Client: My target is a bacterial dTDP-4-dehydrorhamnose 3,5-epimerase: MIDGLRVLPLVQHCDDRGRVMEILRQDDPHFPGFGQAYFSSIYPGVVKAWHAHQKQTDCISIIHGMAKIAFFDDRPGSPTKGKTHSLVVGEHHRVLIQIPPGVFHGFKAISPEEVLLINLPSEPYDRKNPDEIRRPWNDPSIGFDWETKFR

My starting design is a 77-residue minibinder: GRRRRRVRAEKVVPAIEEYADPDSPALLRVRAEVIARAYRELRRRYGRLGAGEEIDADIRIRKRDGRLRVIVELEIR

Here is the predicted structure of the unmutated complex.
């Protein structure tokens, strides 16, 4: 497990009209502040990695499809520096994932649907001074294998 | 100590051309079916997760003797 990473179960309520799932409330003890709300998508089989932010906490939930989410900790002084961790989340495993500043993360869509995620970061995106650090998805110094093994 | 809480689901399909790529749409549908079965079984056997518990998931596809075996193993940690 990566230090400071939180994986919080969510409850989806279903009936014959549809479903409702609360994701993040202002009165949640883990609420880090509201910066913005957005969704993004990942086409089947695609990897979007690696991303990190220096200031914002990400609060991410997969609302459609299934994804592998992975993390890499390169923070100076972290007790989990150098470690990777991954989870399979989405329609069948409803969680809110809180990613602390400095932790690299990424996603692979592992279902036939276009994966949809919602993010509620603690900071708004600043187009003039973006709070983003990127590394290649296949960065050998990270060494995380995104591929489904075929044998 | 507590015994390991884990489940395994799998499905075998013929290794046809539609399944040549592990991320092909056809094979992703098979994988999604096996994932769904594994998570249903996990919930049936063990119920809700306790505070701080995680589900570790291992998803594999084995090719052997003209067949593909899609395997999903889940463990509560």
């Amino acid at each position: 497990m990566i230090d400071g990473l939180r994986v919080l179960p969510l409850v989806q309520h279903c009936d014959d009209r549809g479903r409702v799932m609360e994701i993040l409330r202002q009165d949640d003890p883990h609420f880090p502040g509201f910066g913005q709300a957005y969704f993004s998508s990942i086409y089947p089989g695609v990897v979007k990695a690696w991303h990190a932010h220096q200031k914002q906490t990400d609060c991410i939930s997969i609302i459609h499809g299934m994804a592998k989410i992975a993390f890499f900790d390169d923070r100076p002084g972290s007790p989990t520096k150098g470690k990777t961790h991954s989870l399979v989340v989405g329609e069948h495993h409803r969680v809110l994932i809180q990613i602390p500043p400095g932790v690299f993360h990424g996603f692979k869509a592992i279902s036939p649907e276009e994966v949809l995620l919602i993010n509620l970061p603690s900071e708004p995106y600043d187009r003039k001074n973006p709070d983003e650090i990127r590394r290649p998805w296949n960065d050998p110094s990270i060494g995380f294998d995104w591929e489904t093994k075929f044998r | 100590g507590r015994r390991r809480r884990r489940v395994r689901a799998e499905k075998v399909v013929p290794a046809i051309e539609e399944y040549a790529d592990p991320d092909s749409p056809a094979l992703l549908r098979v994988r999604a079916e096996v994932i769904a079965r594994a998570y249903r079984e996990l919930r049936r056997r063990y119920g809700r997760l306790g505070a701080g518990e995680e589900i570790d998931a291992d998803i594999r596809i084995r090719k052997r003797d003209g067949r593909l075996r899609v395997i999903v193993e889940l463990e509560i940690r």

What is the site like?

Consultant: It spans strands and loops, mixing nonpolar target residues such as P44, M66, V88, P112 and F150 with polar ones such as H85, H92, K108 and R151. All structures and outcomes here are computed predictions, not laboratory measurements. The starting design has no reliable placement on the target. It is our first reference, meaning the best design so far.

Client: What do P25L and R60A do?

Consultant: This design scores above the start and becomes the reference. It takes a definite pose, with L25 in helix 1 against target P44 and P112, and A60 in strand 2 grazing target R151. Leucine suits those nonpolar rings, and removing arginine may ease charge repulsion, but either edit could be responsible.

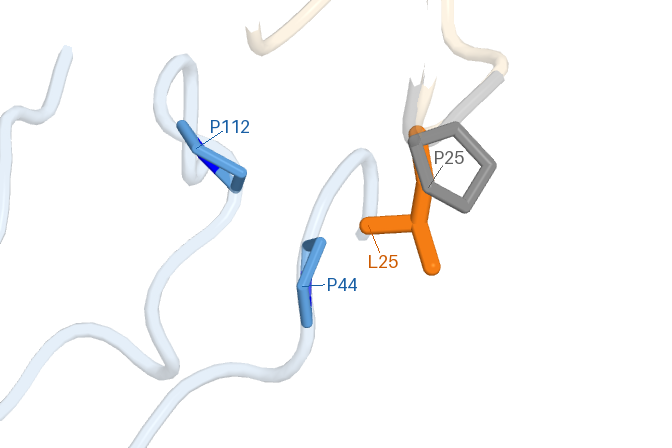
P25L is shown with target P44 and P112, the old side chain gray, the new one orange and target residues blue. Only one of the repeated predictions is pictured each time, with dashes for its possible hydrogen bonds; a bond that most other predictions lack is treated as absent in the text.

Client: How about A20I and D23P?

Consultant: They score far below the reference, and the pose becomes uncertain. In the reference, binder loop residue A20 brushes target F150, while D23 rests on target G45 and forms a salt bridge with K108. Proline removes that charge and restricts the backbone, which may contribute.

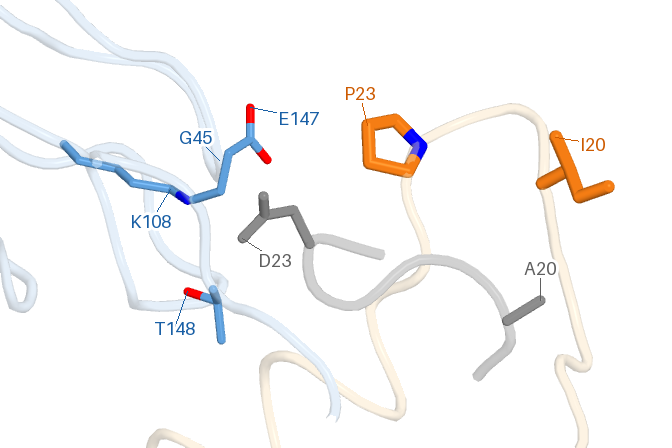
D23P and A20I are overlaid on the earlier pose, near target G45, K108, E147 and T148.

Client: And D58K with I61T, in strand 2?

Consultant: The pair scores far below the reference, with no dependable placement. Binder D58 has a salt bridge to target R151, which lysine would likely repel. Binder I61 lies against target T148 and F150, and threonine offers them less nonpolar surface.

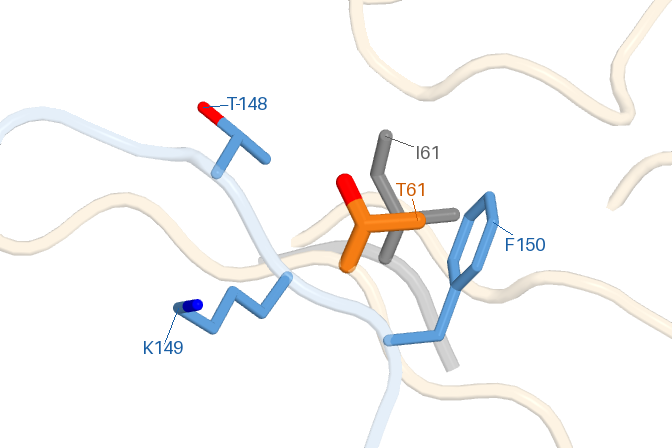
I61T is shown with target T148, K149 and F150.

Client: What happens with A36H and A60G?

Consultant: This also scores far below the reference and lacks a clear pose. Histidine may crowd the spot where binder A36 meets target H92, while glycine may loosen strand 2 near target R151.

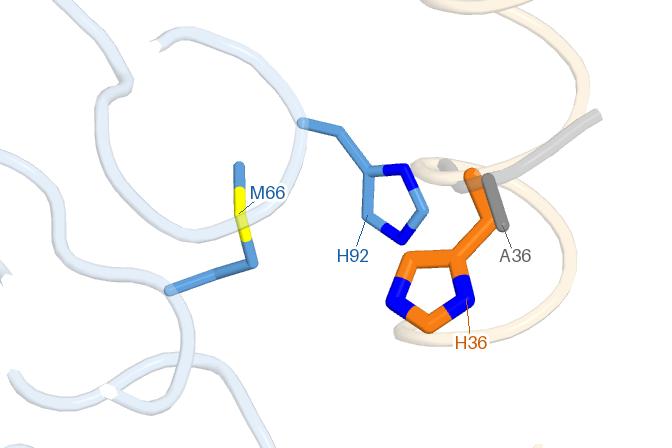
A36H appears beside target M66 and H92.

Client: What about I35M alone?

Consultant: It scores above the reference and is carried forward. In helix 1, I35 only skims target M66, H92 and I110. Flexible, unbranched methionine settles against M66, apparently a better fit, and binder Y39 joins it there. The gain comes despite binder A36 and R43 losing contact with target H92, and Y39 with target H93.

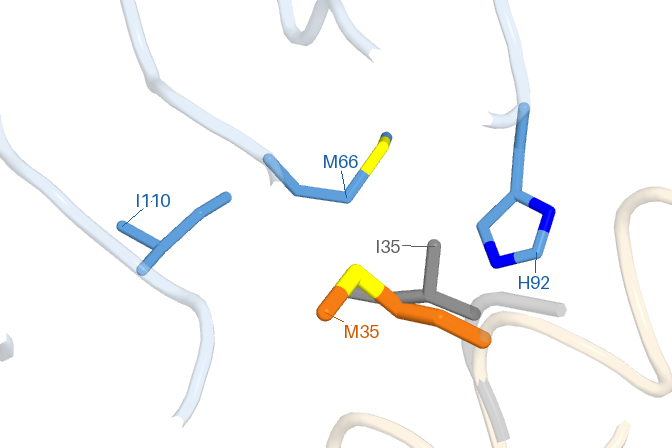
I35M is shown with target M66, H92 and I110.

Client: What comes of D58Q and I59Y?

Consultant: The design scores far below the reference, with no settled pose. Neutral glutamine cannot keep the salt bridge to target R151, and tyrosine may be too bulky where binder I59 grazes target I110.

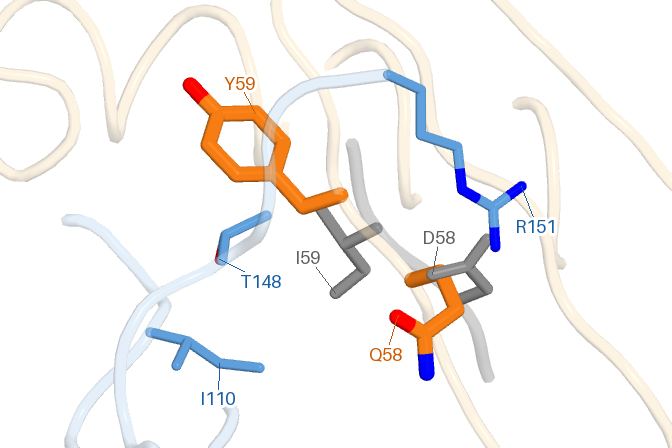
I59Y and D58Q appear with target I110, T148 and R151.

Client: How do A32H and I61L fare?

Consultant: They score above the reference, so both stay. Binder H32, in helix 1, keeps alanine's contact with target P112 and adds a hydrogen bond to target H92. Binder L61 retains the packing on target F150 and the backbone hydrogen bond to R151, and also reaches T148. Binder D23, A36 and Y39 regain contacts too, and neither edit can take sole credit.

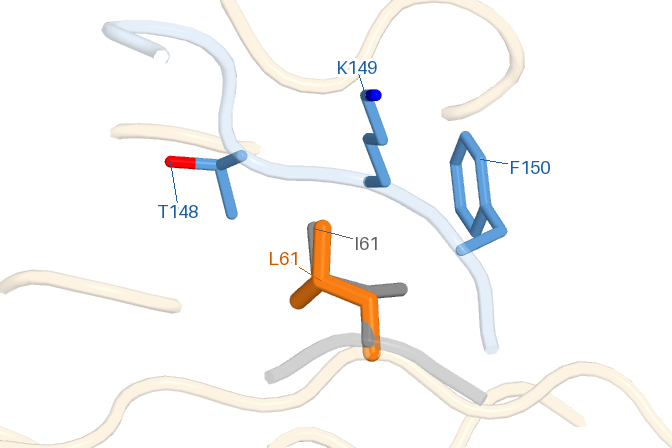
I61L is shown with target T148, K149 and F150.

Client: And R31T with A57W?

Consultant: That design scores below the reference. In helix 1, R31 lies against target T148 and hydrogen-bonds to it, whereas the shorter threonine makes no lasting contact. In strand 2, tryptophan extends alanine's contact with target V88 to M66 and H92. Other contacts form too, but binder H32 loses its bond to target H92, and the losses may outweigh the gains.

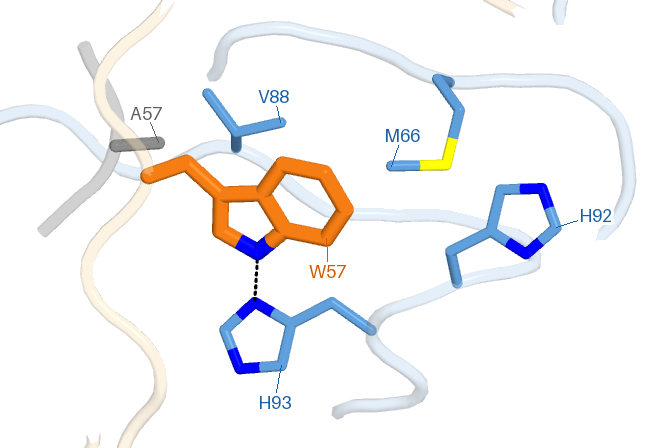
A57W appears with target M66, V88, H92 and H93.

Client: What about L28Y and A36D, in helix 1?

Consultant: Together they score far below the reference, leaving the placement uncertain. Binder L28 nestles among target P44, I110, S111 and P112, where tyrosine may not fit. Aspartate also puts a charge where binder A36 meets target H92.

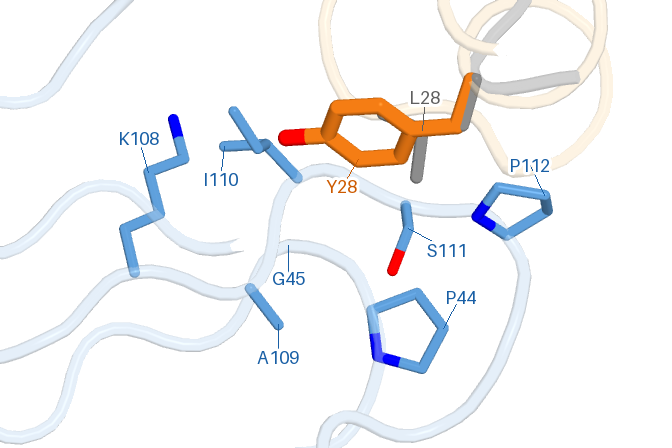
L28Y is shown with target P44, G45, K108, A109, I110, S111 and P112.

Client: And L28F by itself?

Consultant: It too scores far below the reference, without a reliable pose. Replacing this leucine is enough on its own, suggesting that the space between target P44 and P112 cannot take a rigid aromatic ring.

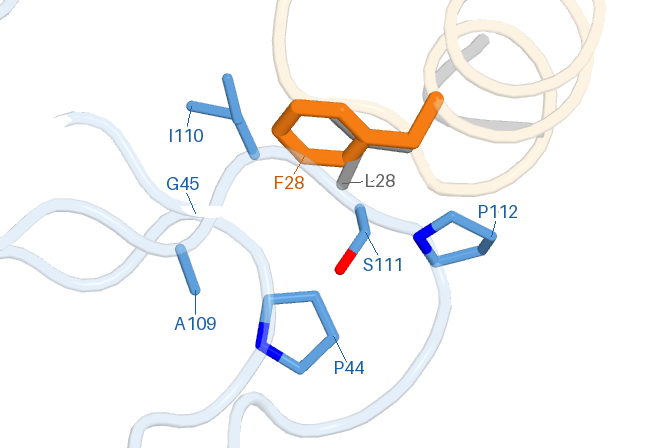
L28F is shown with target P44, G45, A109, I110, S111 and P112.

Client: What do E54K and A57G do in strand 2?

Consultant: They score far below the reference. Lysine still touches target M1 but loses glutamate's hydrogen bond to target H85, and glycine gives up the contact with target V88. New hydrogen bonds elsewhere, to target E91 and R151, apparently do not compensate.

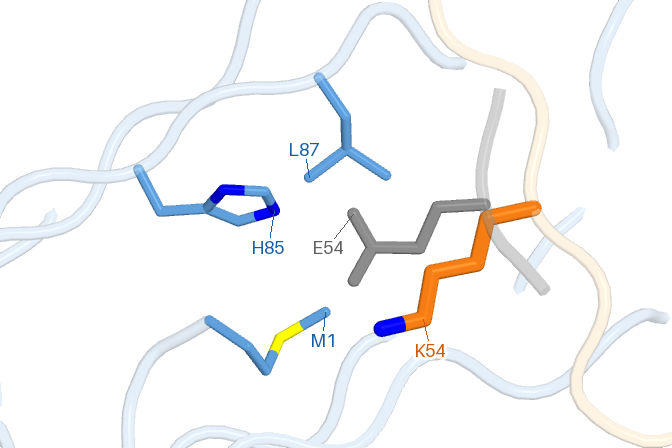
E54K appears with target M1, H85 and L87.

Client: How about M35L and I55L?

Consultant: This pair scores below the reference. Binder L35 meets target H92 instead of M66 and I110. In strand 2, L55 keeps the contact with target H93 and adds packing and a backbone hydrogen bond with V88. However, binder H32 and A36 lose their links to target H92, so branched leucine at 35 may be unsettling the helix's fit.

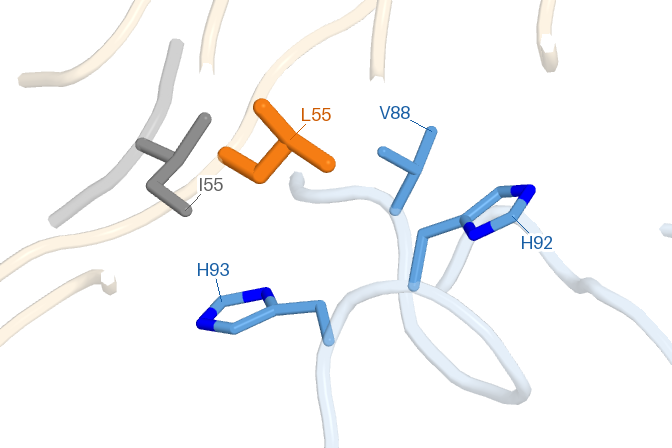
I55L is shown with target V88, H92 and H93.

Client: What happens with R43Y and L49P?

Consultant: The design scores above the reference and replaces it. In helix 1, R43 has no stable contact, whereas tyrosine hydrogen-bonds to the backbone of target H92. Binder loop position 49 trades a light touch on target H93 for one on P9. The new bond may help, as may a loop stiffened by proline.

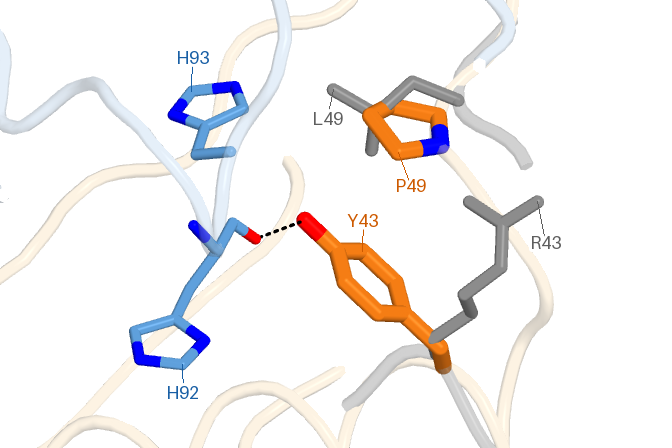
R43Y and L49P appear with target H92 and H93.

Client: And A9V with G52D?

Consultant: They score about level with the reference and are not kept. Neither binder position, in strand 1 and a loop respectively, holds a target contact before or after.

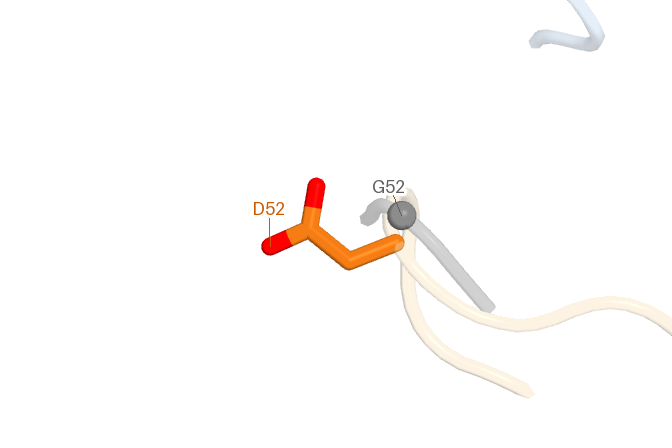
G52D is shown, with no target residue near enough to draw.

Client: What does L68F do?

Consultant: It scores below the reference. Both side chains reach from strand 3 to target F150. Binder R31 loses packing against target T148 while binder H32 gains some against target S111, so the contacts give no clear explanation.

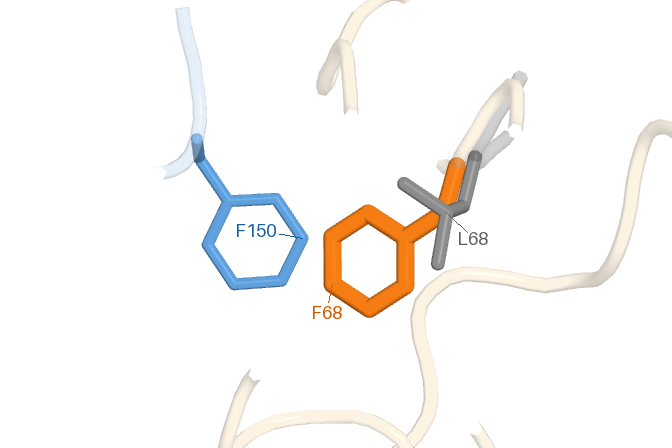
L68F appears beside target F150.

Client: How do H32Y and Y43F fare?

Consultant: The result scores below the reference. Binder Y32 touches more of the target and hydrogen-bonds to its E91 instead of H92. Binder F43 lacks the hydroxyl for bonding to that histidine's backbone. Losing both bonds to H92 plausibly outweighs the extra packing.

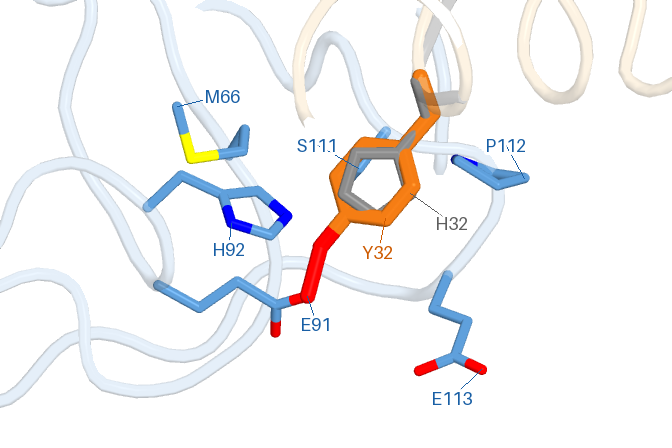
H32Y is shown with target M66, E91, H92, S111, P112 and E113.

Client: Which design is best overall?

Consultant: The one carrying P25L, A32H, I35M, R43Y, L49P, R60A and I61L, which scores far above the start and has a confidently predicted interface: GRRRRRVRAEKVVPAIEEYADPDSLALLRVRHEVMARAYRELYRRYGRPGAGEEIDADIALRKRDGRLRVIVELEIR

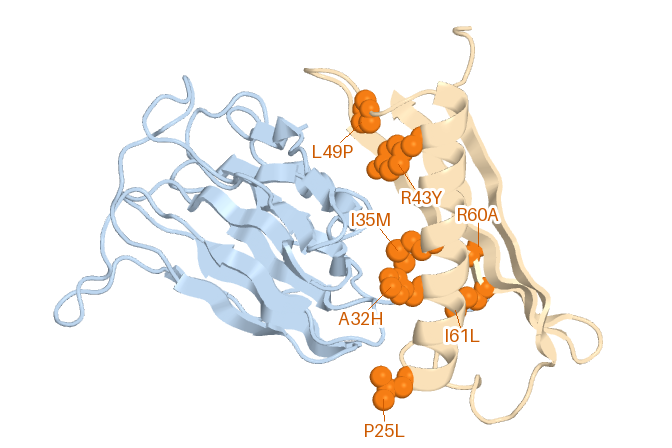
The final complex has the target pale blue, the binder pale orange and side chains that differ from the start as orange spheres.

Client: So what does this target want from a binder?

Consultant: Along binder helix 1, the predictions favor leucines at 25 and 28 against target P44 and P112, methionine at 35 against target M66, and small alanine at 36. They also favor hydrogen bonds from binder R31 to target T148, and from binder H32 and Y43 to target H92.

On the binder's strands, they favor E54 for target H85, A57 for target V88, acidic D58 for target R151, and leucines at 61 and 68 for target F150. Binder loop residue D23 supplies a negative charge for target K108.

They argue against aromatic rings at binder position 28 and phenylalanine at 68. Less certainly, since those edits come in pairs, they disfavor removing the binder's acidic contacts, enlarging A36 or putting glycine into strand 2.